Biochemist: What is the starting design, and how does it sit? The target is a BlaI/MecI/CopY family transcriptional regulator from Eubacteriales Family XIII. Incertae Sedis.

Target: MKHLPAAQLEVMLAVWEADEPITRNEIQRKLPDSQWKITTLNTLLNRLTQNGFLNFGHRGKEYVYSPLVTKDEYVAFEGKSILKNLYDNSIKKFVASVCNSSDLTEQEISSLQTLLSKLKEGDTCD

Starting nanobody: QVQLQESGGGLVQPGGSLRLSCAASGTGASLKPAGWYRQAPGKERELVASINSDGQPFYAESVEGRFTISRDNVKNTLYLQMNSLKPEDTAMYYCRDYLTDSWGQGTQVTVSS

Predicted complex (target, then binder):
């Protein structure tokens, strides 16, 4: 799987938001107004299909698009990439960076503690 | 390392059939999602068929109705059943695991009378 450039990621976020296959026009309506010409969107959809992020099929005469790669699958890839490239594969460095730059709520801290306890006992996070 | 090994290519007459296989091994290989691509001499590699993590297939317009993609999750193997083969289907066929972005070495399919 490869890193999505910003424009392609915006298209994928619109497709992932849908609960069912959606048309190009439905995708365009989910994107910010003045940002997207239809020809640019067609080009990005073709690239995403060829790169294995989208499938398309037919609903009547119209093409409909659905994700080949789920948002969760992509987010997991990006998380591993960020850890590898910026944090030397150190979850400790990543968490420290987040703690220093933003406020975590006590509920978020408690949720992380529970998750870490499950991992330490050999449980999965699934 | 993910390893993908294609097999089942060969020489076949027009109208014939072939079944391609792609066996996945190594850490992280799932074939969920996965796809088949092909490349003819002097042309760009093109998507032929893909299958998502839930088993939903997609086909290029040029092969729809003739080719069937499937996955055996127990054997960790991807298949492409190719029926009604045409000379235009002649190409090197590649398997791809999308999550690891891994490719096989390819298997040659030649459709010739």
């Amino acid at each position: 799987m490869k890193h999505l450039p910003a424009a392609q990621l915006e298209v994928m976020l619109a497709v992932w938001e849908a609960d069912e296959p959606i048309t190009r026009n439905e995708i365009q309506r989910k994107l910010p107004d003045s940002q997207w010409k239809i020809t640019t969107l067609n080009t990005l959809l073709n690239r995403l299909t060829q790169n294995g992020f989208l499938n398309f099929g037919h609903r009547g005469k119209e093409y409909v698009y659905s994700p080949l790669v789920t948002k969760d699958e992509y987010v997991a890839f990006e998380g591993k990439s960020i850890l590898k490239n910026l944090y030397d594969n150190s979850i400790k460095k990543f968490v420290a960076s987040v703690c220093n730059s933003s406020d975590l709520t006590e509920q978020e801290i408690s949720s992380l503690q529970t998750l870490l306890s499950k991992l330490k006992e050999g449980d999965t996070c699934d | 390392q993910v390893q993908l090994q294609e097999s089942g290519g060969g020489l076949v007459q027009p109208g014939g059939s072939l079944r391609l296989s792609c066996a996945a091994s190594g850490t992280g290989a799932s074939l969920k999602p996965a796809g088949w691509y092909r490349q003819a001499p002097g042309k760009e590699r093109e998507l032929v068929a893909s299958i998502n993590s839930d088993g939903q297939p997609f086909y290029a317009e040029s092969v729809e109705g003739r080719f069937t993609i499937s996955r055996d999750n127990v054997k960790n193997t991807l298949y492409l059943q190719m029926n009604s083969l045409k000379p235009e289907d002649t190409a090197m066929y590649y398997c791809r695991d999308y999550l690891t972005d891994s490719w096989g070495q390819g298997t040659q399919v030649t459709v010739s009378s």

Structural biologist: All structures and binding effects here are computed, not measured. Numbering is sequential along each chain, with no antibody scheme. The binder's P33, S50, N52 and Y98 gather around target L68, while framework residues Y37 and L47 hydrogen-bond to target Q50. CDR2 meets a target strand at N55 and F56, and CDR3 pairs its backbone with target M1. This design is our first parent sequence.

Biochemist: Does S50P reduce the binder's affinity?

Structural biologist: No, predicted affinity seems steady, so the parent stays. Proline keeps this CDR2 position against target L68 but gives up serine's hydrogen bond to target N55. Binder F58 also comes off target F56.

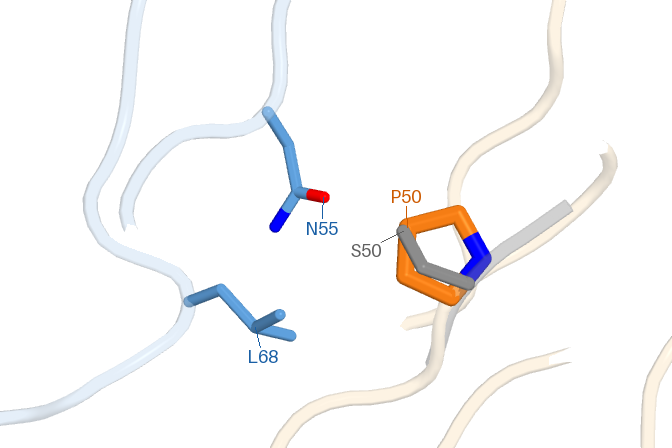
S50P beside target N55 and L68, with the old side chain gray, the new one orange and target residues blue. These views use one predicted model apiece and draw its polar contacts as dashes; the discussion ignores those that don't recur across predictions.

Biochemist: Is the P33N/Q56E/F58L/L99R variant going to bind worse?

Structural biologist: Yes, it is predicted to, with no reliable placement on the target. In the parent, P33 rests on target L68, F58 on target N55 and F56, and L99 on target M1 and E73. Disturbing all three may cost too much packing.

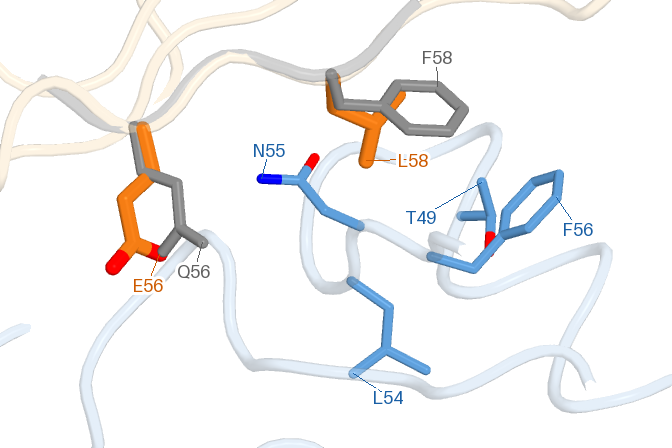
F58L and Q56E, overlaid on the parent's pose, near target T49, L54, N55 and F56.

Biochemist: Is binding lost with N52T/F58N/Y98N/L99Q?

Structural biologist: Yes, predicted binding declines, and no convincing complex forms. Amides replace three largely hydrophobic side chains, including the ring lying on target G52 and L68, which probably leaves less nonpolar surface to bury.

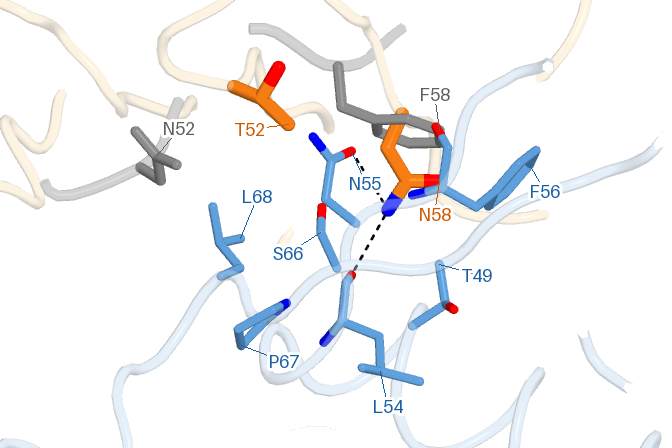
F58N and N52T with target N55, F56, L68 and their neighbours.

Biochemist: What would you anticipate from T100S?

Structural biologist: Essentially no change in predicted binding, and the swap is set aside. Either CDR3 residue only grazes target M1.

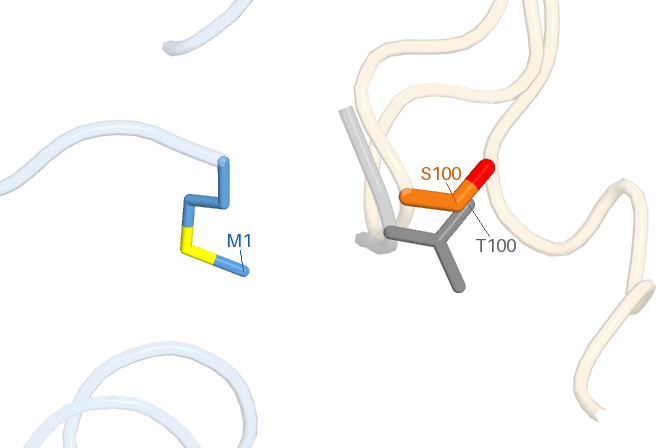
T100S beside target M1.

Biochemist: Does P33N/F58L/Y98F/L99R favour binding or disfavour it?

Structural biologist: Disfavours it, by prediction, leaving the binding mode uncertain. All four positions pack against the target in the parent, so no single swap can take the blame.

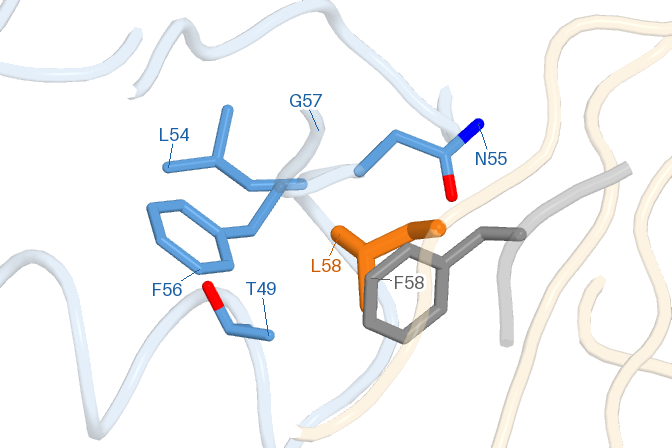
F58L near target T49, L54, N55, F56 and G57.

Biochemist: If L99Y were built, would it beat the parent sequence?

Structural biologist: Probably not; it is expected to fall short and cannot be placed reliably. Leucine fits against target M1 and E73 while its backbone bonds to M1. Tyrosine may be too bulky there.

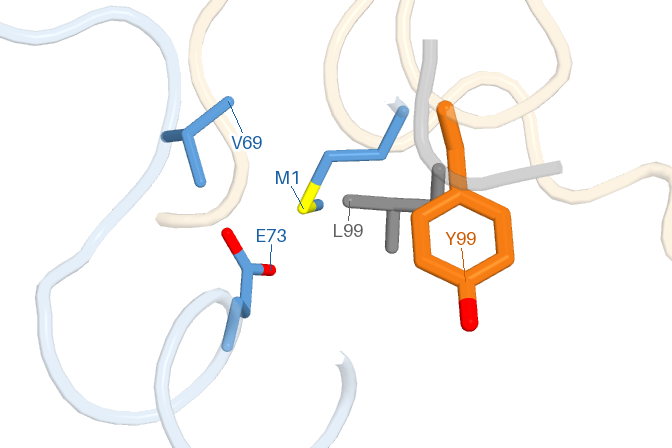
L99Y among target M1, V69 and E73.

Biochemist: Does S53Y/F58A/R96S/D101R reduce affinity?

Structural biologist: Yes, computed affinity decreases, with no settled complex. The swaps replace side chains that hydrogen-bond to target E73 and N51, and others touching target N55, F56 and M1. Their effects cannot be separated.

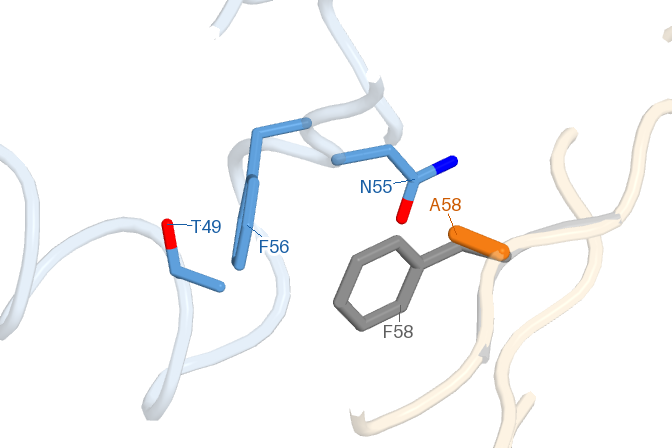
F58A, overlaid on the parent's pose, near target T49, N55 and F56.

Biochemist: Is D101P going to bind worse?

Structural biologist: Yes, worse in the prediction, with its position unresolved. Aspartate leans on target M1, and proline may distort the nearby CDR3 backbone that pairs with that residue.

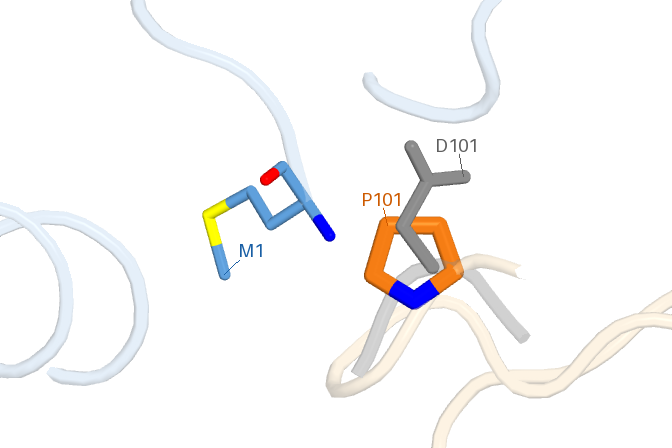
D101P, overlaid on the parent's pose, beside target M1.

Biochemist: Is binding lost with F58G?

Structural biologist: No, a large gain is predicted, and this becomes the parent sequence. The ring's packing on target N55 and F56 gives way to hydrogen bonds from the backbone of binder G58 and Q56 to target N55. Binder L47 gains contact with target T49, though R96 loses its bond to target N51. Removing the side chain plausibly lets CDR2 settle closer to the strand.

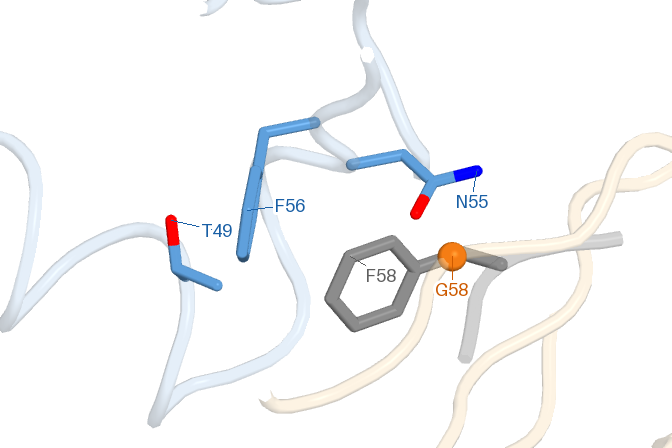
F58G near target T49, N55 and F56.

Biochemist: What would you expect from T100I?

Structural biologist: About the same computed binding, so threonine stays. Isoleucine likewise just brushes target M1, apparently finding little to pack against.

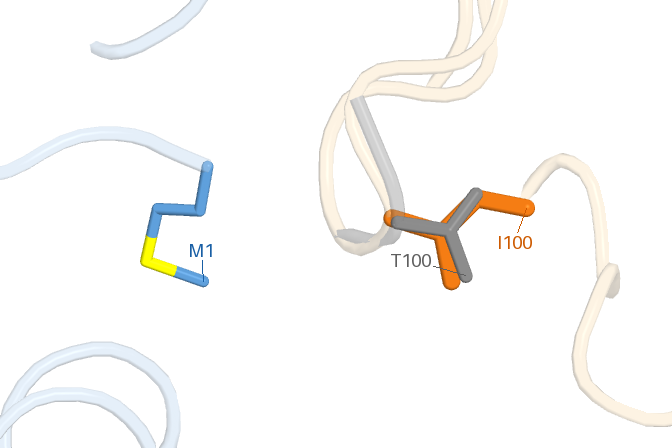
T100I beside target M1.

Biochemist: Does S50W favour binding or disfavour it?

Structural biologist: It strongly disfavours predicted binding, and no credible arrangement emerges. Serine bonds to target N55 and touches L68, in a space probably too tight for an indole.

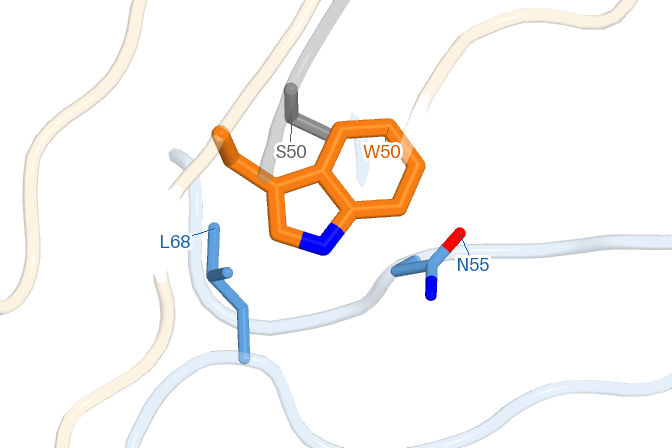
S50W beside target N55 and L68.

Biochemist: Would S50P, built alongside G58, beat the parent sequence?

Structural biologist: Most likely, yes: it is predicted to bind better and becomes the parent. Proline again forfeits the bond to target N55, and binder E61 loses one to target Y63, but the ring now reaches target F56 as well as L68. This swap was neutral earlier, so removing binder F58 seems to open up that hydrophobic contact.

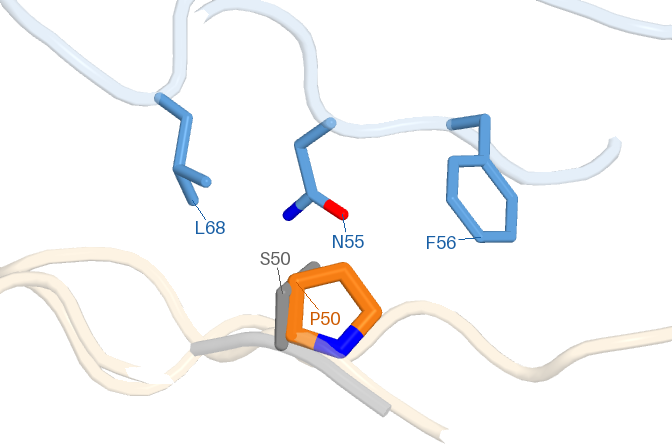
S50P with target N55, F56 and L68.

Biochemist: Does N52D/D54E/Y98F/T100S reduce affinity?

Structural biologist: No, modelled affinity increases, and all four swaps carry forward. Binder F98 stays on target G52 and L68 but loses its backbone bond to target M1, against which binder D101 now packs. Binder D52 eases off target L68, E54 has no steady partner, and S100 remains peripheral. Binder R96 loses a bond to the backbone of target Q50. These contacts do not explain the gain.

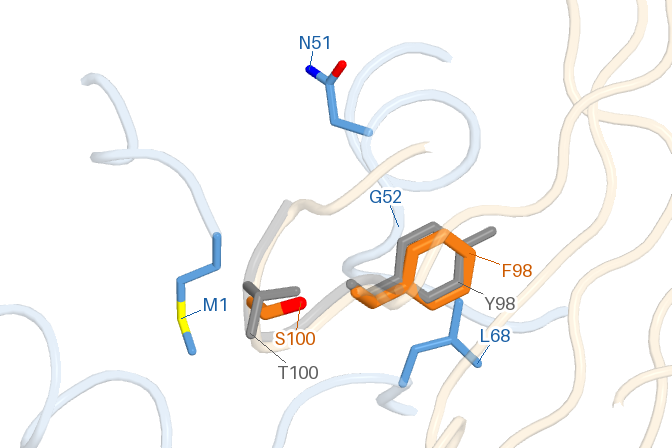
Y98F and T100S with target M1, N51, G52 and L68.

Biochemist: Is I51F/P57S/Y59N/L99G going to bind worse?

Structural biologist: Yes, far worse by prediction. Glycine keeps the backbone bond to target M1 but loses leucine's packing on target V69 and E73; the other three positions hardly meet the target. Binder Q56 also loses its bond to target N55. New contacts from binder D52 and S53 around target L68 and E73 apparently cannot compensate. Losing leucine is a plausible cause, though it is not isolated.

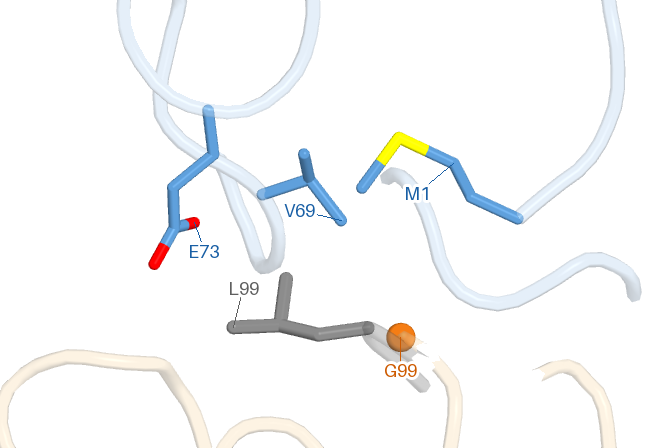
L99G among target M1, V69 and E73.

Biochemist: Is binding lost with G58Q?

Structural biologist: Yes, predicted binding declines sharply. Glutamine presses on target N55 and F56, which glycine only skims in this parent, and binder R96 regains its bond to target N51. However, binder L47 and P50 leave target F56, and Q56 loses its backbone bond to target N55. The side chain seems to wedge the surfaces apart.

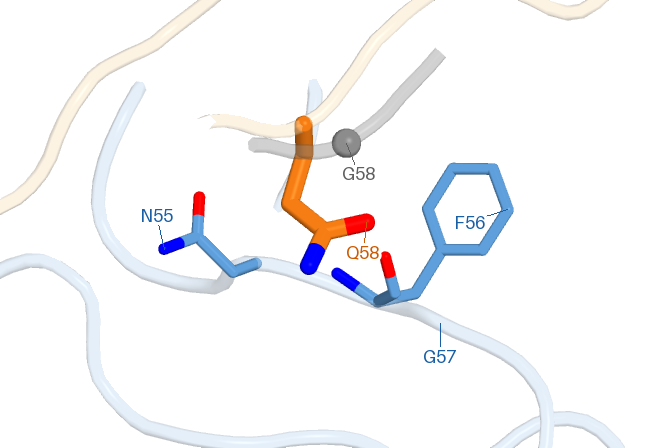
G58Q beside target N55, F56 and G57.

Biochemist: What would you anticipate from P50S/P57T/L99D/D101G?

Structural biologist: A steep predicted decline, without a dependable structure for the complex. The proline on target F56 and L68 goes, as does the side chain on target M1. Aspartate at binder position 99 could also repel target E73. Any of these may contribute.

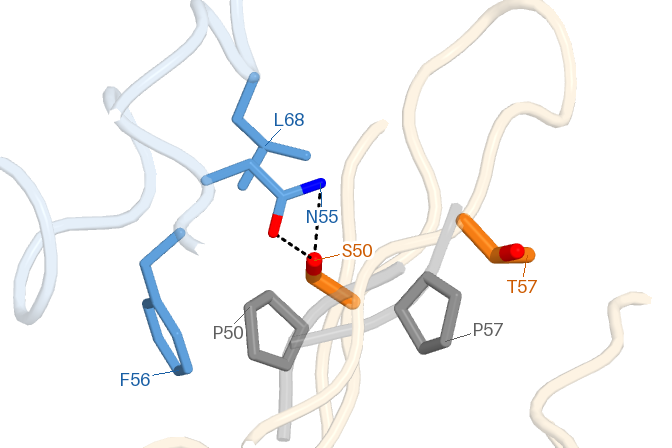
P50S and P57T near target N55, F56 and L68.

Biochemist: Does G58I favour binding or disfavour it?

Structural biologist: Disfavours it heavily in the prediction, with no clear binding mode. A branched side chain probably crowds target N55 and F56, where glycine leaves room.

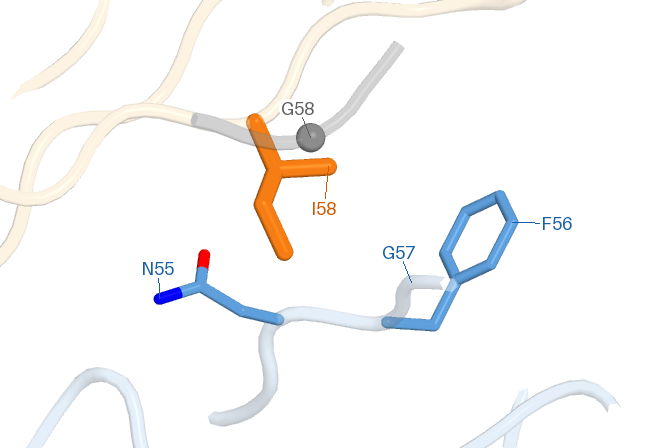
G58I beside target N55, F56 and G57.

Biochemist: Which design comes out best overall?

Structural biologist: The one carrying S50P/N52D/D54E/F58G/Y98F/T100S. It is predicted to bind far better than the start, with a confidently modelled interface.

Its sequence: QVQLQESGGGLVQPGGSLRLSCAASGTGASLKPAGWYRQAPGKERELVAPIDSEGQPGYAESVEGRFTISRDNVKNTLYLQMNSLKPEDTAMYYCRDFLSDSWGQGTQVTVSS

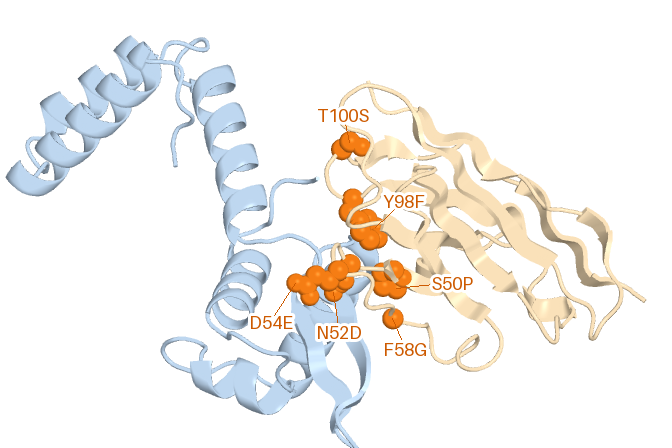
The final complex, with the target pale blue, the binder pale orange and side chains that differ from the start as orange spheres.

Biochemist: So what does this target want from a binder?

Structural biologist: The predictions favour nonpolar cover for target L68 and F56, supplied by binder P33, L47, P50 and F98. Hydrogen bonds flank that patch, from binder Y37 and L47 to target Q50, from the Q56 backbone to target N55, and from the L99 backbone to target M1.

In the binder, they favour glycine at 58 most clearly, then a compact proline at 50 once that glycine is present. Leucine suits position 99, against target V69 and E73, while 100 tolerates serine, threonine or isoleucine. They argue against adding a side chain at 58, tryptophan at 50, tyrosine at 99, proline at 101, and making several packing residues polar at once.